The target was an FHA domain-containing protein from Fusarium.

Target sequence: MSVSTYSDDPLEQAGNLASWLVGLGDNDWASYQGSTVEQCKHPGRRERIVGLIKASGIETTGRIAFVFRCRGPFVGTLKPTPRETFPGNIILISQRESPAFYLNGTLTSPGERQEIDGPARIEVGAEEVVFFLATFTKKV

Starting minibinder: MSEEELREIKEHLRQQIENLFKGVGNSPEMERLFRRAIRILDDFMEEARRKGMPAEEIYDEWDELDDKIFAGIREIKERLQREQ

Co-folded model of the target and the binder:
């Protein structure tokens, strides 16, 4: 068996997902809520996010996940759609070590799970292109 | 489900359709697809009302239609890009 020990490392999973997302074409992205933030609509996204979700310890039951792309400069608020509610999670996805991505004023690192209990301020620095995973709780 | 809740869901889904078409241009093909998407929403919500569908089921079934609408947008964009 030649398989290396499989890592549940969120950083490694975020890097793998970033590599895949970078390869997608612009036609695989749709405007989110009329903003310049874009949602991934590629059909393969549902399978590709599983590793990161598992490595991050996010419960999948009763949750909805989104993959976003954001081109800086950007400042805006991320909140759930009417079909979702808090708590939510945000995970930066990037091959760069320290992209200028701020969540509620705090610089974040790729693969780090950030739980949110209310609308979250997102800031992306000029000349950055970042991806992030967002999950929210489904309303029942 | 109340008629008010159904109206609120329909308005949300209409806004979702409008967001899919933001920035795609005003080609005749895109206009036709937009009109078809609105007809699909109207028909779907009427069926949902008739069946008494709960909100979660409405949203889950709509996700499949939303994906199909987006696929149509992508195909039109790719075709138009090839022609230019």
């Amino acid at each position: 068996m030649s398989v290396s020990t499989y890592s549940d490392d969120p950083l490694e999973q975020a890097g793998n997902l970033a590599s895949w997302l970078v390869g997608l074409g612009d036609n695989d992205w749709a405007s989110y809520q009329g903003s310049t933030v874009e949602q991934c609509k590629h059909p393969g996204r549902r399978e590709r996010i599983v590793g990161l979700i598992k490595a991050s310890g996010i419960e999948t039951t009763g949750r909805i996940a989104f993959v976003f792309r954001c081109r800086g400069p950007f400042v805006g608020t991320l909140k759930p759609t009417p079909r979702e509610t808090f708590p939510g999670n945000i995970i930066l996805i990037s091959q760069r070590e320290s992209p200028a991505f701020y969540l509620n004023g705090t610089l974040t690192s790729p693969g780090e799970r950030q739980e949110i209990d209310g609308p979250a301020r997102i800031e992306v620095g000029a000349e950055e292109v970042v991806f992030f995973l967002a999950t929210f709780t489904k309303k029942v | 489900m109340s008629e008010e809740e159904l109206r609120e869901i329909k308005e949300h889904l209409r806004q979702q359709i409008e967001n899919l078409f933001k920035g795609v241009g005003n080609s005749p093909e895109m206009e036709r697809l937009f009109r078809r998407a609105i007809r699909i929403l109207d028909d779907f919500m009427e069926e949902a009302r008739r069946k008494g569908m709960p909100a979660e089921e409405i949203y889950d079934e709509w996700d499949e239609l939303d994906d199909k609408i987006f696929a149509g947008i992508r195909e039109i964009k790719e075709r138009l890009q090839r022609e230019q």

All structures and binding outcomes here were computed, with no measurements behind them.

## Trial 1

For Asp67→Ser with Arg74→Thr, predicted affinity went sharply down. On binder helix 3, Asp67 had formed salt bridges with target Lys41 and Arg46, while Arg74 had paired with target Asp28 and rested against Asn27. The variant could not be placed reliably, plausibly because short, neutral side chains cannot replace those charge pairs. Neither change was kept.

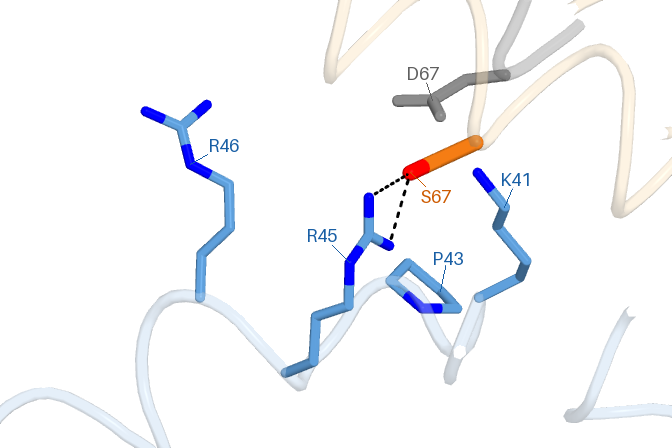
Asp67→Ser, with the old side chain in gray, the new one in orange, and target Lys41, Arg45 and Arg46 in blue. Only one of the repeated predictions is pictured each time, with dashes for its possible hydrogen bonds; a bond that most other predictions lack is treated as absent in the text.

## Trial 2

Taken together, His12→Leu and Phe70→Leu appeared to strongly disfavor predicted binding. His12, on binder helix 1, had touched target Pro82, and Phe70, on helix 3, had lain across target Asp28, Trp29, Ala30 and Lys41. Leucine is hydrophobic but lacks a flat ring, so it may have covered these surfaces poorly. No dependable complex emerged.

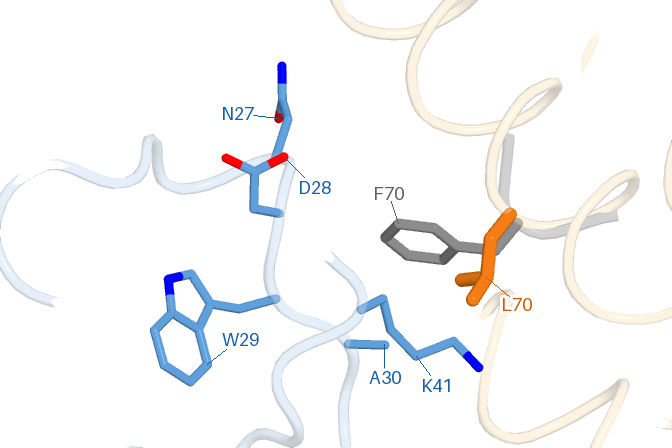
Phe70→Leu, laid onto the earlier design's pose, beside target Asp28, Trp29, Ala30 and Lys41.

## Trial 3

With Asp63→Gly and Phe70→Trp, the binder was predicted to bind far worse. Its placement became uncertain. Glycine removed the helix 3 carboxylate that had paired with target Arg83, and it also tends to loosen helices. Tryptophan kept an aromatic ring but may have been too bulky for the space phenylalanine had filled.

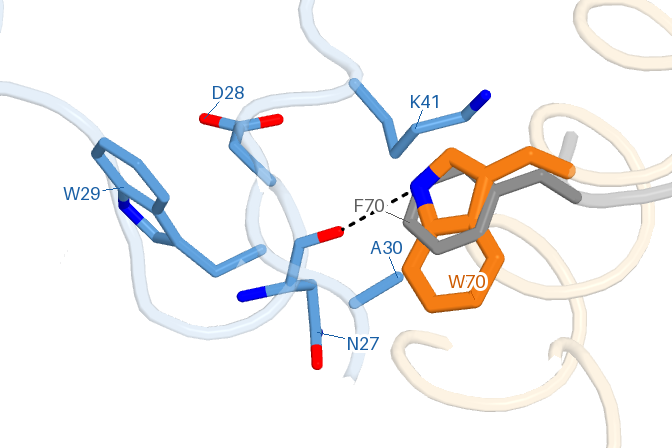
Phe70→Trp beside target Asp28, Trp29, Ala30 and Lys41.

## Trial 4

For His12→Gly with Phe70→Glu, computed affinity fell steeply. No clear binding arrangement was found. Glycine left no side chain to meet target Pro82, while glutamate replaced a hydrophobic ring with a negative charge near target Asp28. Either lost packing or repulsion could have been responsible.

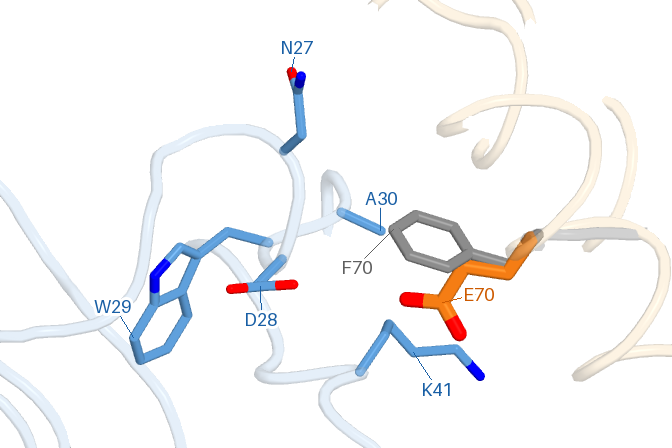
Phe70→Glu, overlaid on the earlier design's pose, with target Asp28, Trp29, Ala30 and Lys41.

## Trial 5

As a pair, Glu56→Arg and Arg74→Glu appeared to weigh heavily against predicted binding. Both reversed a charge on binder helix 3, where Glu56 had only grazed target Lys138 and Arg74 had bridged to target Asp28. Each new side chain would have faced a like charge, which may explain why no convincing complex formed. The starting design remained the best design so far.

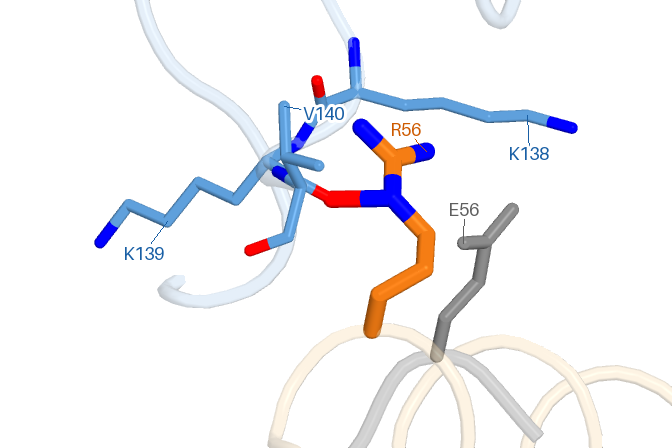
Glu56→Arg near target Lys138, Lys139 and Val140.

## Trial 6

With Arg74→Lys, the binder was predicted to bind better. Lysine kept the salt bridge from helix 3 to target Asp28 and gave up arginine's packing against target Asn27. The smaller charged group may have fitted more easily, although the contacts alone did not explain the gain. Lys74 was carried forward.

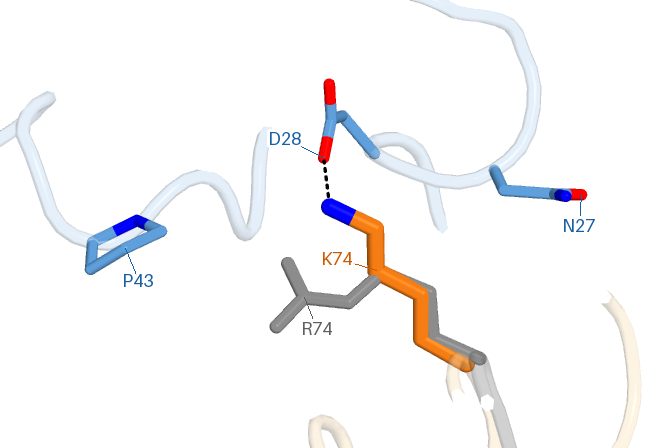
Arg74→Lys with target Asn27, Asp28 and Pro43.

## Trial 7

For Gln81→Tyr, predicted affinity dropped sharply. Gln81, near the end of binder helix 3, had hydrogen-bonded to target Asn27, and the variant had no trustworthy placement. Tyrosine can also form hydrogen bonds, but its large, rigid ring probably could not reproduce the geometry of the flexible amide. Gln81 stayed.

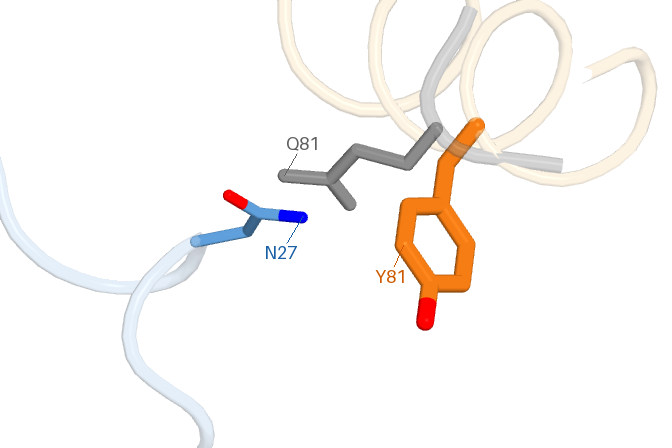
Gln81→Tyr next to target Asn27.

## Trial 8

Taken together, His12→Phe and Lys77→Arg appeared to strongly favor predicted binding. On binder helix 1, histidine had touched only target Pro82, whereas the more hydrophobic phenylalanine covered Thr81 as well. On helix 3 of the best design so far, Lys77 had simply rested against target Asn27; arginine kept that contact and added a hydrogen bond. Either change could have supplied the gain, and both were carried forward with Lys74.

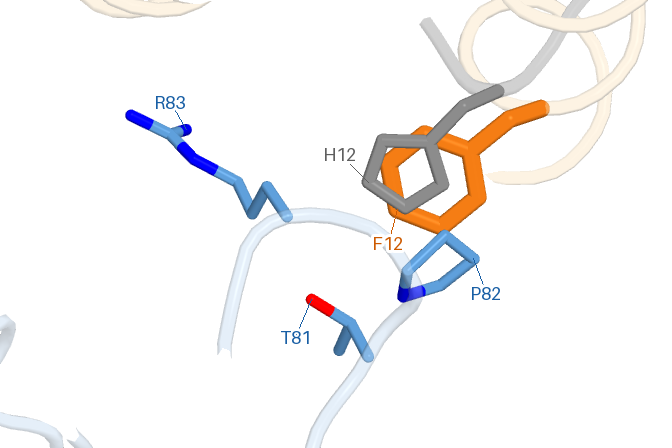
His12→Phe beside target Thr81, Pro82 and Arg83.

## Trial 9

With Phe70→Tyr and Arg77→Gln, the binder was expected to bind far worse. It could not be positioned with confidence. Tyrosine added a hydroxyl to the ring lying on target Asp28, Trp29, Ala30 and Lys41, perhaps crowding that patch. Glutamine, shorter than arginine and uncharged, may have failed to maintain the hydrogen bond and packing with target Asn27.

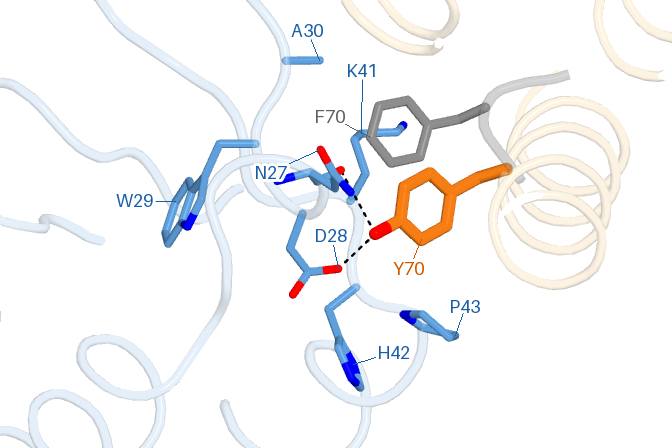
Phe70→Tyr among target Asp28, Trp29, Ala30, Lys41 and His42.

## Trial 10

For Tyr59→Arg with Asp60→Glu, modelled affinity was much lower. On binder helix 3, position 59 traded packing against target Arg83 for a salt bridge with target Glu84. Binder Asp60 had paired with target Arg83 and Lys138, but the longer glutamate only brushed Lys138.

Binder Asp63 and Asp67 also lost their bridges to target Arg83 and Arg45, respectively. The lost charge pairs probably outweighed both the new bridge and an added contact between binder Phe12 and target Arg83.

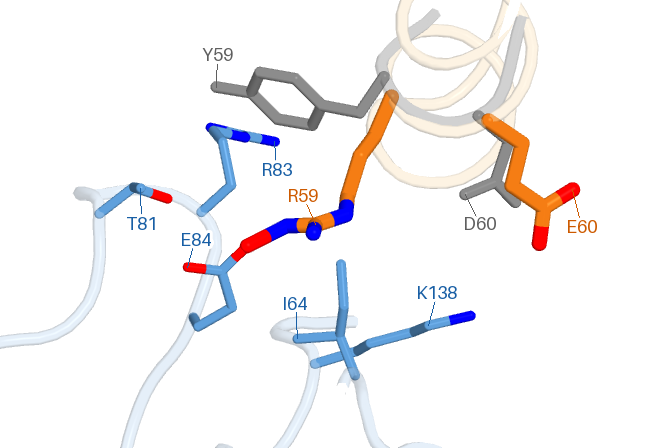
Tyr59→Arg and Asp60→Glu with target Arg83, Glu84 and Lys138.

## Trial 11

In combination, Asp63→Glu and Lys74→Arg appeared to strongly disfavor computed binding. Both helix 3 positions kept their salt bridges, to target Arg83 and Asp28 respectively, so the contacts did not explain the result. Restoring arginine reversed the favorable change of trial 6, which may account for part of the drop.

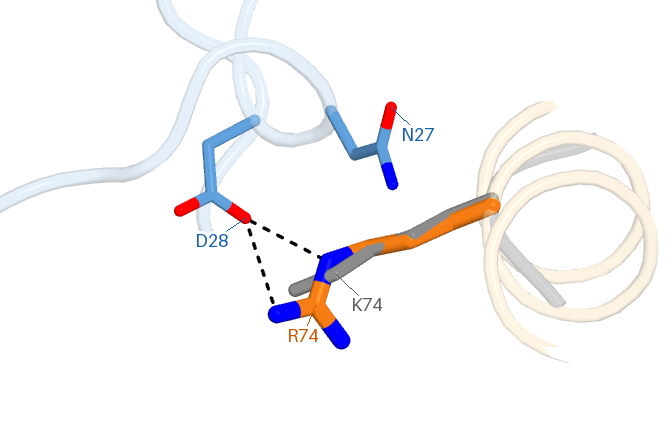
Lys74→Arg beside target Asn27 and Asp28.

## Trial 12

With Tyr59→Asp and Glu78→Ala, the binder was predicted to bind much worse. Binder Asp59 still lay against target Arg83 and gained salt bridges to it and Lys138. Farther along helix 3, alanine gave up a marginal contact with target Asn27.

The binder shifted, bringing its Ile9 against target Arg83 and its Phe70 against target Asn27. Its Asp60 and Asp63 lost their bridges to Arg83, and its Arg77 no longer packed against Asn27. The new acid may have competed with its neighbors for the same partner.

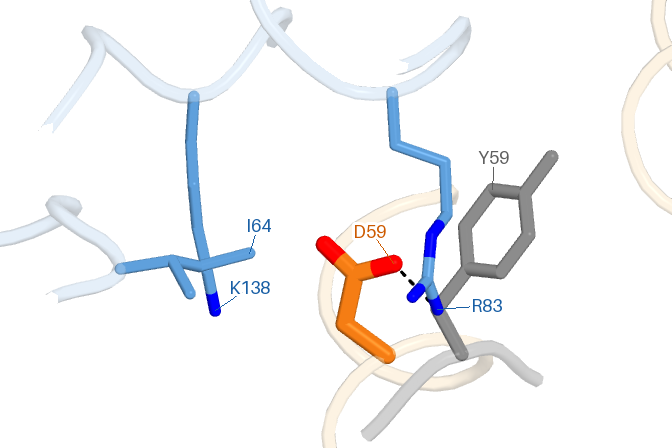
Tyr59→Asp with target Ile64, Arg83 and Lys138.

## Trial 13

For Phe12→Tyr with Lys74→Trp, predicted affinity went steeply down. No reliable arrangement emerged. Tryptophan could not replace the binder's salt bridge to target Asp28, and tyrosine added a polar group to the ring that had covered target Thr81 and Pro82. The two effects could not be separated.

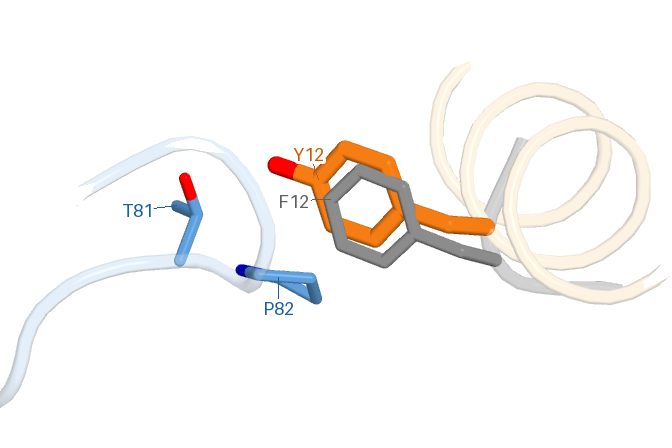
Phe12→Tyr next to target Thr81 and Pro82.

## Trial 14

Taken together, Asp60→Thr and Glu78→Tyr appeared highly unfavorable for modelled binding. Threonine removed the binder charge that had paired with target Arg83 and Lys138, while tyrosine added bulk where glutamate had scarcely reached target Asn27. The binder's position was left uncertain, possibly because of the missing salt bridges.

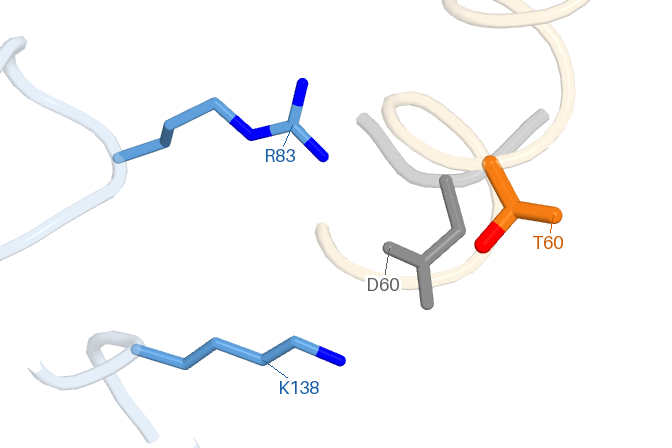
Asp60→Thr near target Arg83 and Lys138.

## Trial 15

With Phe70→Ile and Glu78→Leu, the binder was expected to bind far worse. The complex could not be modelled reliably. Branched isoleucine may have been a poor substitute for the ring spanning target Asp28, Trp29, Ala30 and Lys41. Leucine replaced a residue in only faint contact with target Asn27, but could also have contributed.

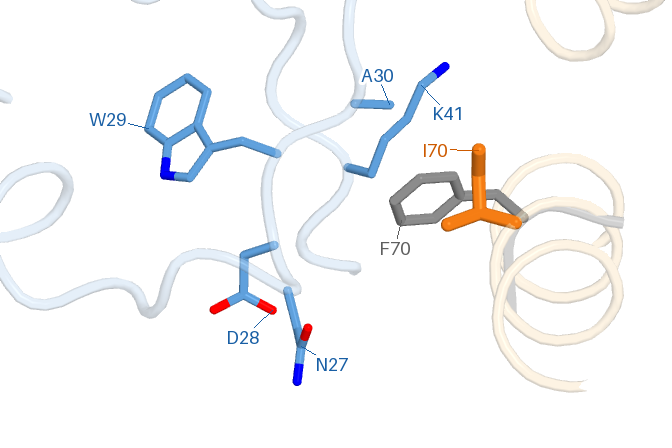
Phe70→Ile beside target Asp28, Trp29, Ala30 and Lys41.

## Trial 16

For Asn19→Asp with Lys22→Arg, predicted affinity went up. On binder helix 1, Asn19 had touched target Gln33 and hydrogen-bonded to the backbone of Gly34. Aspartate lay against target Ser31, Tyr32 and Gln33 and bonded to the backbones of both Gln33 and Gly34, plausibly because a carboxylate readily accepts hydrogen bonds from a loop's NH groups.

In the binder's loop, Arg22 kept lysine's contacts with target Ser31 and Gly34. Elsewhere, binder Asp67 lost its bridge to target Lys41. Neither change was tested alone, and both joined the best design so far.

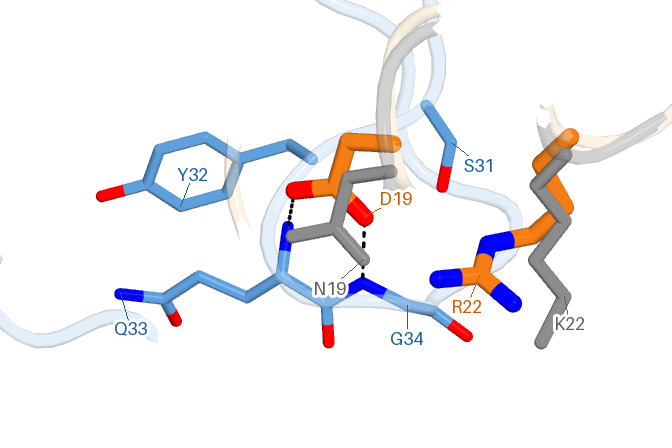
Asn19→Asp and Lys22→Arg with target Ser31, Tyr32, Gln33 and Gly34.

## Trial 17

As a pair, Asp19→Phe and Tyr59→Glu appeared to disfavor predicted binding. Binder Phe19 rested on target Gln33 and Gly34 but lost both backbone hydrogen bonds. Binder Glu59 kept the packing against target Arg83 and added a salt bridge, while binder Asp60 and Asp63 lost theirs to that residue. New contacts from binder Phe12, Gln16 and Phe70 to target Arg83, Gln33 and Ala30, respectively, apparently did not compensate.

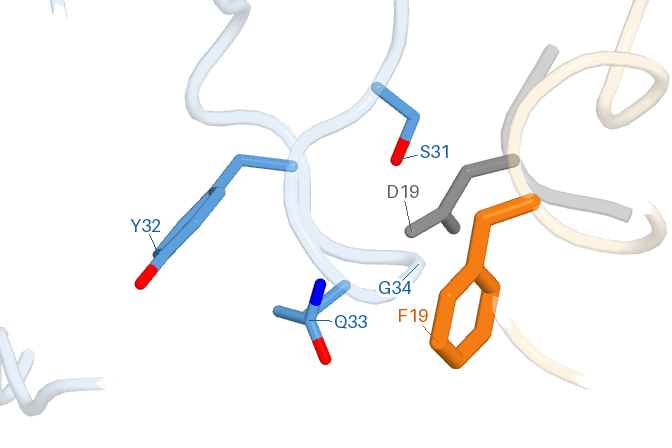
Asp19→Phe beside target Ser31, Tyr32, Gln33 and Gly34.

## Final design

The overall best came from trial 16 and carried His12→Phe, Asn19→Asp, Lys22→Arg, Arg74→Lys and Lys77→Arg. It was predicted to bind far better than the starting design, with a confidently modelled interface.

Final sequence: MSEEELREIKEFLRQQIEDLFRGVGNSPEMERLFRRAIRILDDFMEEARRKGMPAEEIYDEWDELDDKIFAGIKEIRERLQREQ

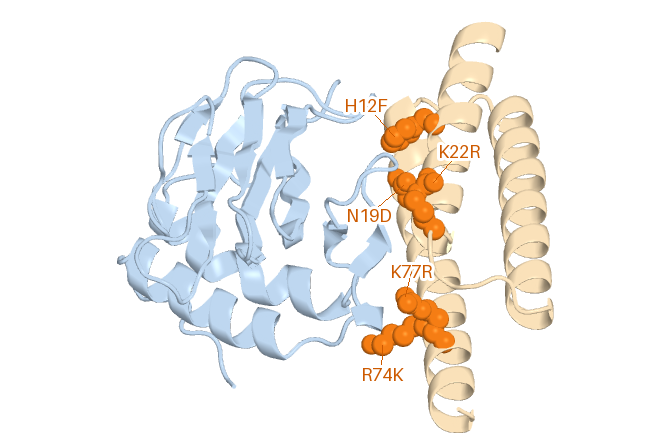
The final complex, with the target in pale blue, the binder in pale orange, and side chains that differ from the start as orange spheres.

## What the target wanted

On binder helix 3, the predictions favored aspartates facing the target's positive charges: Asp60 and Asp63 at target Arg83, Asp66 at target Lys41, and Asp67 at target Arg46. Binder Tyr59 added neutral packing against Arg83. Farther along, the favored binder had the Phe70 ring against target Asp28 and Lys41, Lys74 paired with Asp28, and Arg77 and Gln81 hydrogen-bonded to target Asn27.

On helix 1 and the following loop, the favored set was hydrophobic Phe12 on target Thr81 and Pro82, Asp19 accepting backbone hydrogen bonds from target Gln33 and Gly34, Leu20 against target Lys41, and Arg22 against target Ser31 and Gly34.

The predictions argued against tyrosine at binder position 81. They also disfavored variants that replaced Phe70, removed or lengthened the bridging aspartates, or lost the positive charge at 74. Every variant with a charge at 59 lost the bridges from positions 60 and 63 to target Arg83. Apart from position 81, these cautions came from paired changes, so the blame on any one residue remained an inference.